# An antibody Fv against PqqD, one step at a time

The surface this antibody covered on coenzyme PQQ synthesis protein D (PqqD) from Anaeroplasma was a mix of helices and neighbouring loops, with acidic side chains scattered among hydrophobic ones. Every structure and binding outcome here was computed from modelled complexes, and none was measured.

Target: MPLKDNFIFKEVQEEYMIVPLFNGNVNMSKVFNLNETGAFIIKKLKEKDDIEYVVDEMFKEYDADKELLRSDIKAFIEELKKRGFYE

Starting Fv: VH: QVQLQESGPGLVKPSQTLSLSCTVSGGSIIRLYLLWSWIRQYPGKGLEWIGYIYISDRTYYNPSLKSRITISQHTSENQFSLKLNSVTVADTAVYYCARVDHSDGENSGFDIWGQGTMVTVSS VL: QSVLTQPPSASGSPGQSVTISCTGTSSDIGQYSFVSWYQHHPGKAPKLIISENSKRPSGVPDRFSGSKSGNTASLTVSGLQAEDEAEYYCSSYAGSRAYVFGGGTKLTVL

Here is the predicted structure of the unmutated complex.
């Protein structure tokens, strides 16, 4: 399930956001603000669009069970689908 | 249904440390997108955000209070706590614990609150 | 001390509309920050009624609406009912991962 390219991921001074593109223009009214963990997921999905890869990478960084991480990562991907950023 | 409940002493003497706990029921505190927060309300005045903690003990504190605050998770009890050092009468307030859910964006507010606990700082 | 400025009081008659303002500096309320609003009845926990400037959580009546323009957010309560008599607080999540609150507005339903 591919991550789409209809957005820009921005990181400015520890603020993270997905900015949608519409006809080549940014849409600031529909910005999807992310916390540190959401930003981490996006960065890893851009490296490799594979849920288990993201789980393994998050497990190295966060003190949590892989089953919890997998569940939360899947929920985040569902949110991306709702917003039209993921197939 | 997730619920939050504050507990701790209602009276603290000046210069002591205020210690409060928040018990979370109906859900785990260990989630990627849940921030566990402390907020206080002065008598007859507005709300002040104290700080929050989330996964792997990551914390952010109100800069005006940062030097006196410690927020901790106690995962085996499904609780988080606030310690506020060197209290004065100015720290008298109702203290709330509250949750922020960032699973659908970092622009969410505090969606679940405890009932609050009154803390009086007095000799 | 509140960082965001709200009027200390507001009032309206049943069925009318009231708008409560919430103003900050550009770093507290700006293009990229998001405002939420809370209803607080005495003796109860605060309740989130608006998030993301204008989004109503599930279960919040559609007579509550929010907006943001420049450095000012607004909460509008239309079709006022007696139960709307409460304190209303705005909050903003802006840079540095900090939350700031307004001083609160006491809404009286006449």

Numbering runs sequentially along each chain, without an antibody numbering scheme. Binder residues are marked heavy or light, and all others belong to the target. Each step was compared with the working design, meaning the best one up to that point.

## The acidic patch and the CDR-H3 contact

The first step combined heavy R58L, heavy S103R and light A94W, and ranked far lower than the start. Heavy R58, in CDR-H2, had formed salt bridges with target E36 and E61 and rested against Y62. Heavy S103 and light A94 had only grazed E79 and E15. Leucine cannot pair with acids, which may have mattered, but the variant could not be placed reliably on the target, so no single swap could be blamed.

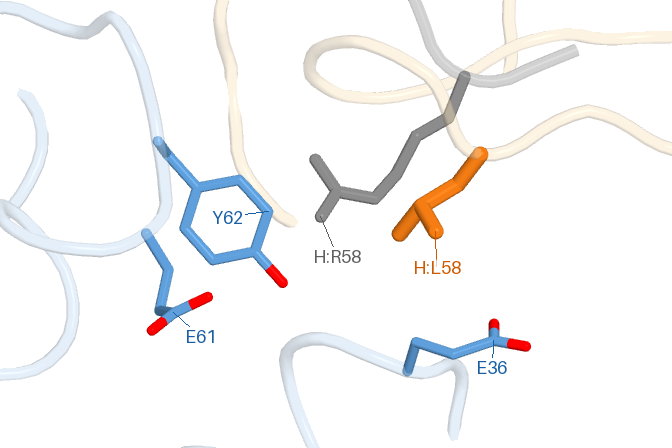
Heavy R58L near target E36, E61 and Y62, with the old side chain in gray, the new one in orange and target residues in blue. Here and below, any dashes link polar atoms that lie close in one sampled model; a bond that most other predictions lack is treated as absent in the text.

Heavy G105L, in CDR-H3, was predicted to boost binding greatly. The glycine had merely brushed target F32 and N33, whereas leucine packed against F76 and R83. Nearby, heavy D104 traded its backbone hydrogen bond to R83 for a salt bridge, and heavy E106 reached F32. Leucine probably covered nonpolar surface that glycine had left bare. This became the working design.

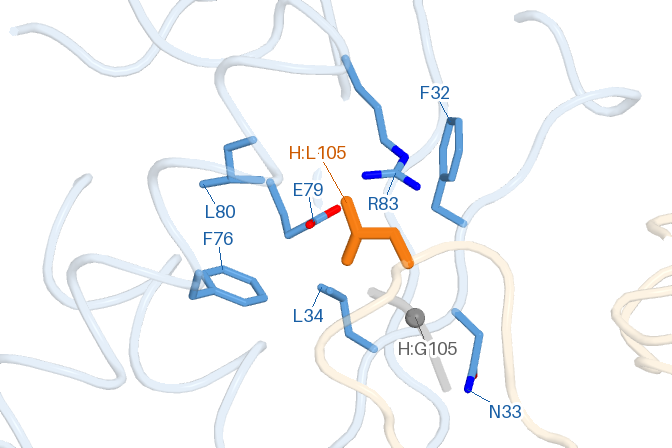
Heavy G105L with target F32, N33, L34, F76, E79, L80 and R83.

## The light chain edge and the helical face

Light Y32M left the ranking about where it was. The CDR-L1 tyrosine had lain against target M17 and M28. Methionine kept both and added V31, while light R97 lost a salt bridge to E36. Either side chain seemed able to cover this greasy patch, and tyrosine stayed.

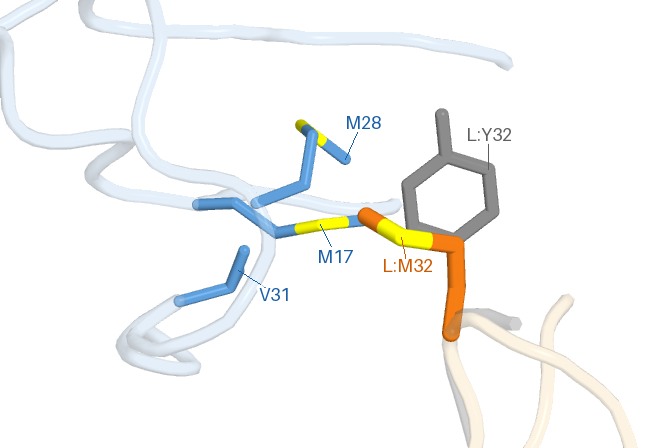
Light Y32M beside target M17, M28 and V31.

Together, heavy L105F, heavy S108Q and light R97L ranked lower and were dropped. Phenylalanine kept the leucine's partners and also reached target F32, L34, E79 and L80. Heavy Q108 made no lasting contact where serine had skimmed N33, and light L97 gave up the arginine's salt bridges to E14 and E36. Losing those charge pairs may have outweighed the broader packing, though the swaps were not separated.

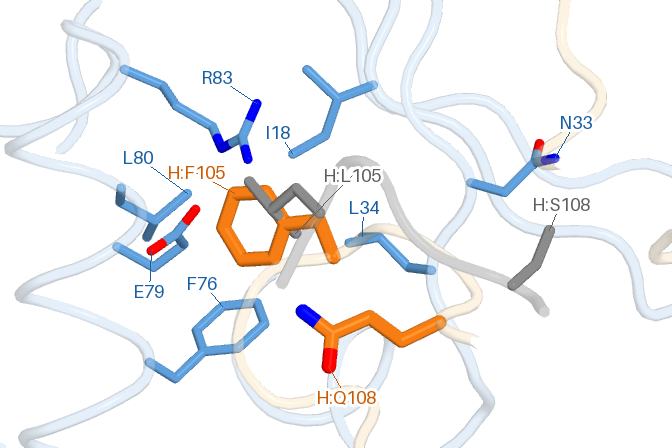
Heavy L105F and S108Q with target I18, N33, L34, F76, E79, L80 and R83.

With heavy I55Y, predicted binding diminished sharply, so isoleucine was retained. It had sat against target Y62 and A64, and tyrosine added L69. Hydrogen bonds to N35 and E36 appeared elsewhere, but heavy S56 lost its bond to the D63 backbone and heavy R58 its bond to Y62. The larger ring may have pushed CDR-H2 out of its snug fit.

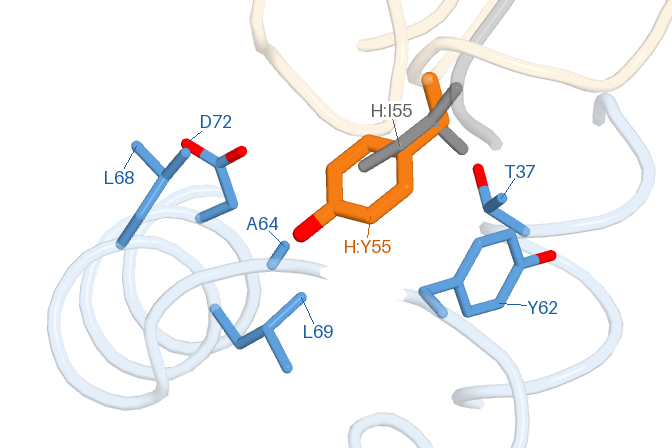
Heavy I55Y among target T37, Y62, A64, L68, L69 and D72.

Heavy Y33F ranked higher and became the working design. In the preceding model, this CDR-H1 tyrosine had packed only on target D72. Phenylalanine contacted T37, G38, I41, D72 and F76, and the heavy L32 backbone gained a hydrogen bond to N35. Heavy D104 returned from a salt bridge to a backbone bond with R83. Removing the hydroxyl likely let the ring settle into a largely nonpolar pocket.

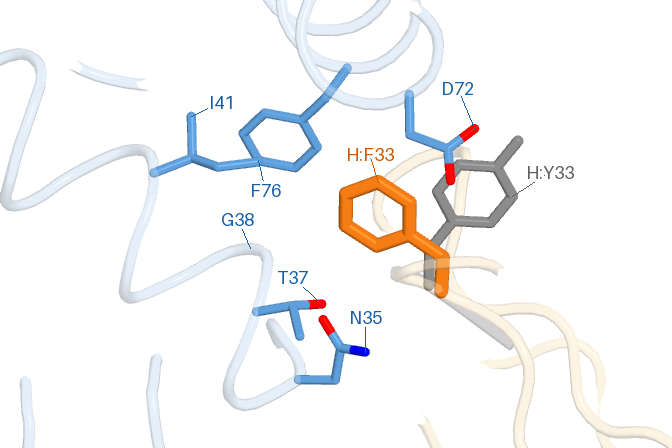
Heavy Y33F with target N35, T37, G38, I41, D72 and F76.

## Around N35 and the neighbouring loops

Swapping in heavy H102N made little difference to predicted binding. The CDR-H3 histidine had leaned on target N35, which asparagine hardly reached, and the heavy L32 backbone bond to N35 disappeared. Neither contact appeared essential. Histidine remained.

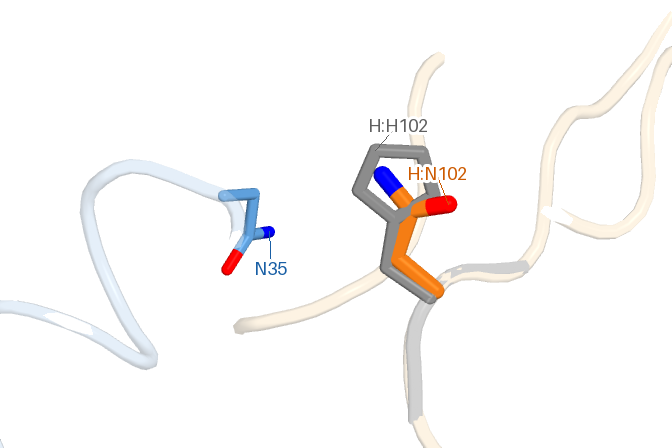
Heavy H102N next to target N35.

Light F34Y also ranked about level and was not adopted at this step. Both rings packed on target N33, and tyrosine added a hydrogen bond to the V31 backbone. Meanwhile, heavy L32 lost its bond to N35 and heavy D104 its packing on E79. A new hydrogen bond often gains little when its partners could bond with water instead.

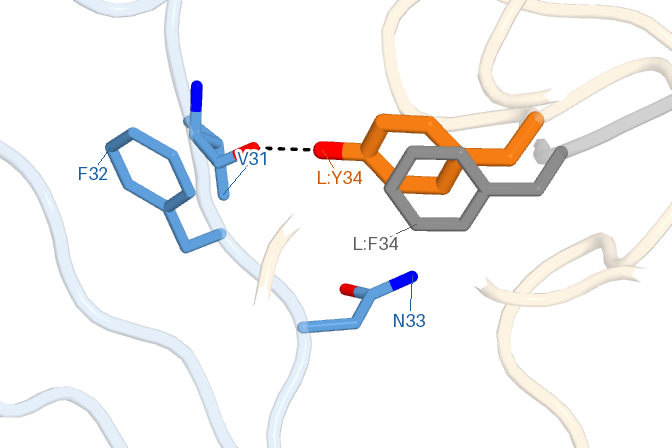
Light F34Y alongside target V31, F32 and N33.

Heavy I30V produced no clear change in rank. Isoleucine had packed on target L68, while the shorter valine only skirted D63, A64 and L68. That CDR-H1 contact seemed dispensable, and the working design stood.

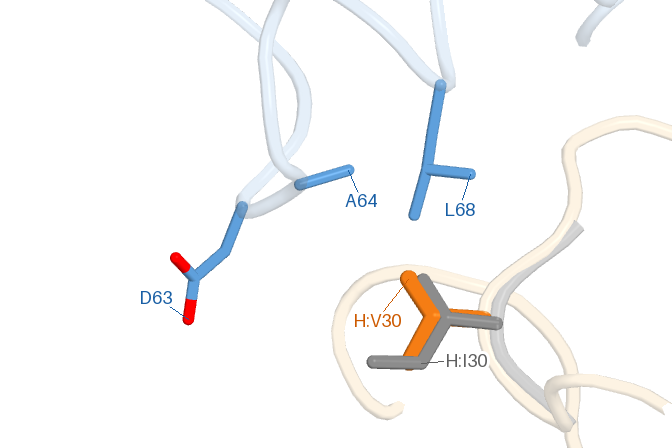
Heavy I30V near target D63, A64 and L68.

## Under CDR-H1 and CDR-H2

Heavy F33I was predicted to diminish binding severely. The ring's packing on target T37, G38, I41, D72 and F76 gave way to glancing contacts with N35, T37 and D72. Backbone bonds from heavy L32 and heavy D104 were lost, and the latter residue lay near the like-charged E79. Hydrophobicity alone was evidently insufficient: the pocket seemed to need the reach and flat shape of phenylalanine, which was kept.

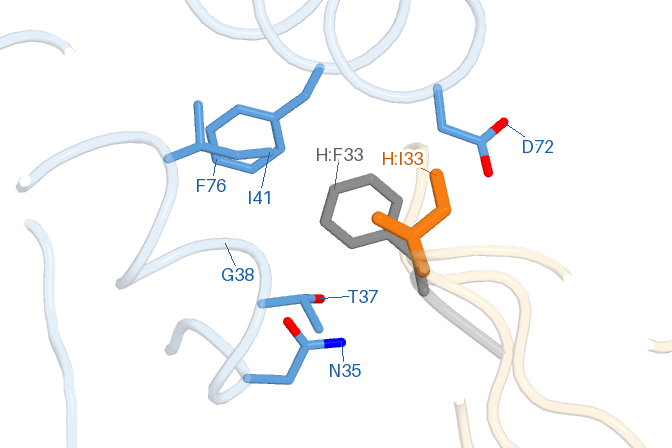
Heavy F33I with target N35, T37, G38, I41, D72 and F76.

For heavy Y54F, the ranking held steady. The CDR-H2 ring still rested on target E36 but could no longer hydrogen bond to it, suggesting that the hydroxyl contributed little. Tyrosine was left in place.

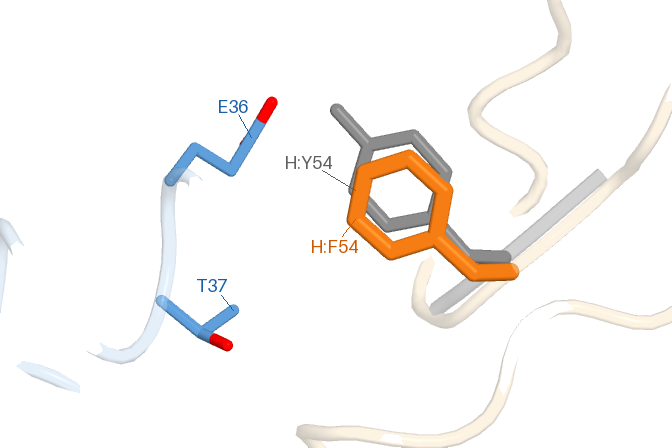
Heavy Y54F beside target E36 and T37.

The combination of heavy L32I, heavy D104S and heavy L105K ranked much lower and was discarded. Isoleucine preserved backbone bonds to target T37 and D72 but lost the bond to N35 and the packing on L69. Serine gave up the aspartate's contact with E79 and backbone bond to R83. Heavy L105 had been nestled among F32, F76, L80, R83 and F85, whereas lysine scarcely met R83. A positive charge beside an arginine and nonpolar side chains is a plausible culprit, but all three swaps weakened contacts.

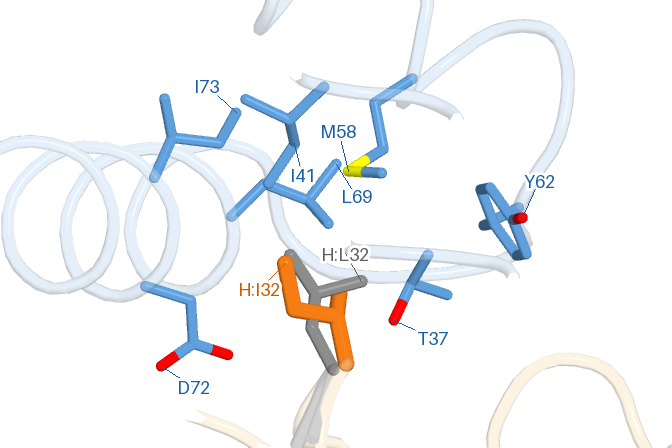
Heavy L32I among target T37, I41, M58, Y62, L69, D72 and I73.

## Across the heavy and light chain footprint

Heavy I30V, heavy L35E and light F34Y together were predicted to boost binding, and all were carried into the working design. Valine again loosened the contact with target L68, and tyrosine packed on N33 as phenylalanine had. Heavy L35 had made no stable target contact, and glutamate only just reached N35. Since the other two swaps had each been neutral alone, heavy L35E or a joint effect may have been responsible. The contacts did not explain the gain.

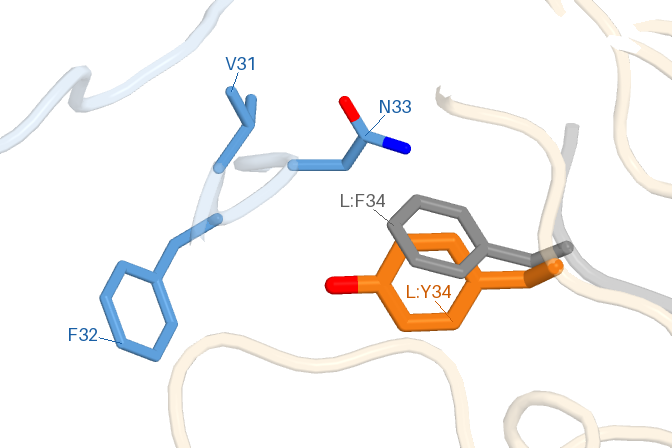
Light F34Y with target V31, F32 and N33.

A step with heavy R58K, heavy S103G and heavy L105Y ranked far lower and was not kept. Lysine held the salt bridge to target E36 and the packing on Y62 but lost the arginine's hold on E61. Glycine, like serine, barely met E79. Tyrosine retained E79 and R83 while losing the leucine's hydrophobic partners L34, F76 and L80, and heavy D104 and heavy E106 lost their bonds to R83. Damage at either the acidic or the hydrophobic patch could have accounted for the drop.

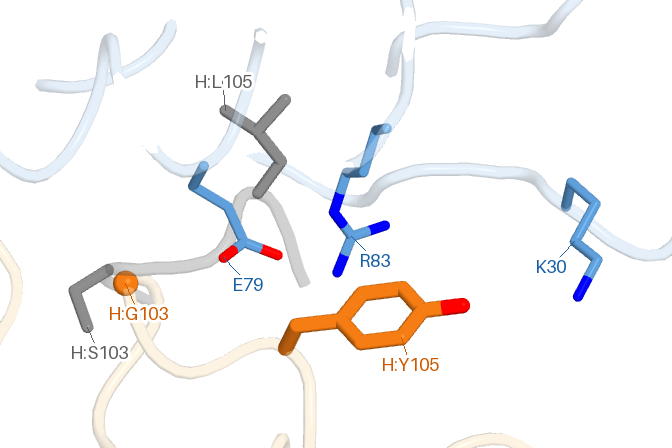
Heavy L105Y and S103G near target K30, E79 and R83, with the old binder laid onto the new pose.

Light Y34S was predicted to leave binding essentially unchanged. Serine made only faint contact with target N33, where the ring had packed. CDR-H3 contacts also shifted, with heavy D104 gaining a salt bridge to R83 and heavy L105 losing packing on L80 and R83. A ring seemed optional at this light chain position, though tyrosine stayed.

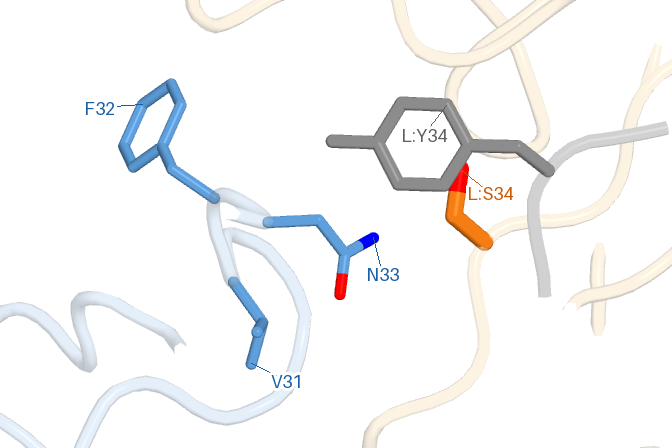
Light Y34S next to target V31, F32 and N33.

Heavy Y54R ranked much the same as the working design and was not taken up. Arginine replaced the tyrosine's hydrogen bond to target E36 with a salt bridge and also bonded to N35 and T37. However, heavy R58 lost its bonds to E61, and heavy S56 its bond to D63. The gains and losses may have cancelled.

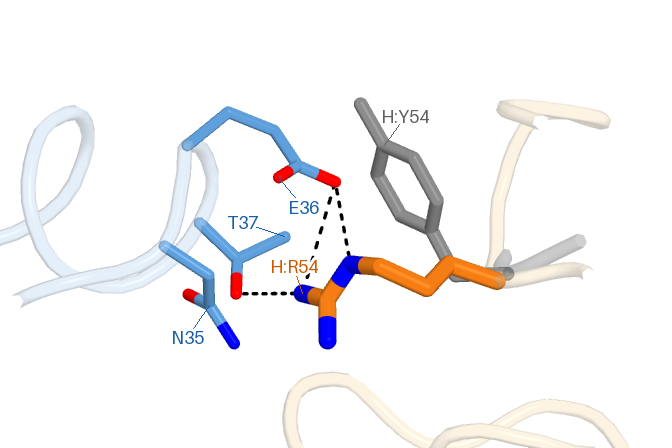
Heavy Y54R with target N35, E36 and T37.

## The interface as a whole

The best design overall carried heavy I30V, Y33F, L35E and G105L, plus light F34Y. It ranked far higher than the start, with a confidently modelled interface.

Final Fv: VH: QVQLQESGPGLVKPSQTLSLSCTVSGGSIVRLFLEWSWIRQYPGKGLEWIGYIYISDRTYYNPSLKSRITISQHTSENQFSLKLNSVTVADTAVYYCARVDHSDLENSGFDIWGQGTMVTVSS VL: QSVLTQPPSASGSPGQSVTISCTGTSSDIGQYSYVSWYQHHPGKAPKLIISENSKRPSGVPDRFSGSKSGNTASLTVSGLQAEDEAEYYCSSYAGSRAYVFGGGTKLTVL

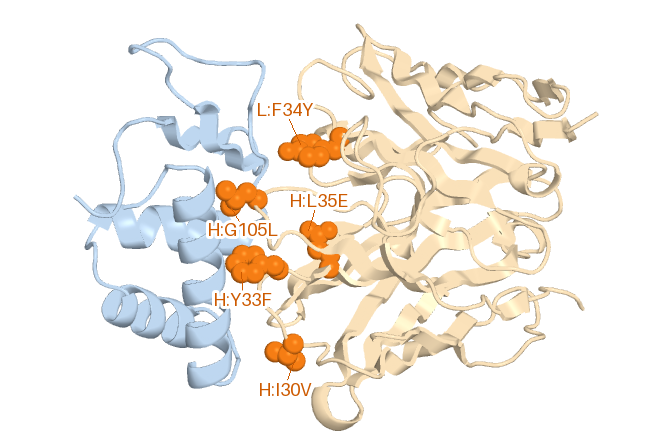
The final complex, with the target in pale blue, the binder in pale orange and side chains that differ from the start as orange spheres.

The predictions most clearly favored two hydrophobic contacts flanking target F76: leucine at heavy 105, against L34, F76, L80 and R83, and phenylalanine at heavy 33, against I41, D72 and F76. At heavy 33, tyrosine fared worse and isoleucine far worse. At heavy 105, phenylalanine, tyrosine and lysine appeared only in lower-ranking combinations, so the case against each was less direct.

Around those anchors, the models favored compact isoleucine over bulky tyrosine at heavy 55. They also supported keeping heavy R58 for E36 and E61, and heavy L32 for its packing and backbone bonds, although neither was swapped alone. Heavy R31 paired with D72 but went untested, and heavy E35 was favored only as part of its combination. Heavy 30, 54 and 102 and light 32 and 34 tolerated the swaps tried. Extra polar contacts at those positions brought no predicted gain, so the priority was to fill the nonpolar pockets without crowding CDR-H2 or stripping the charge pairs.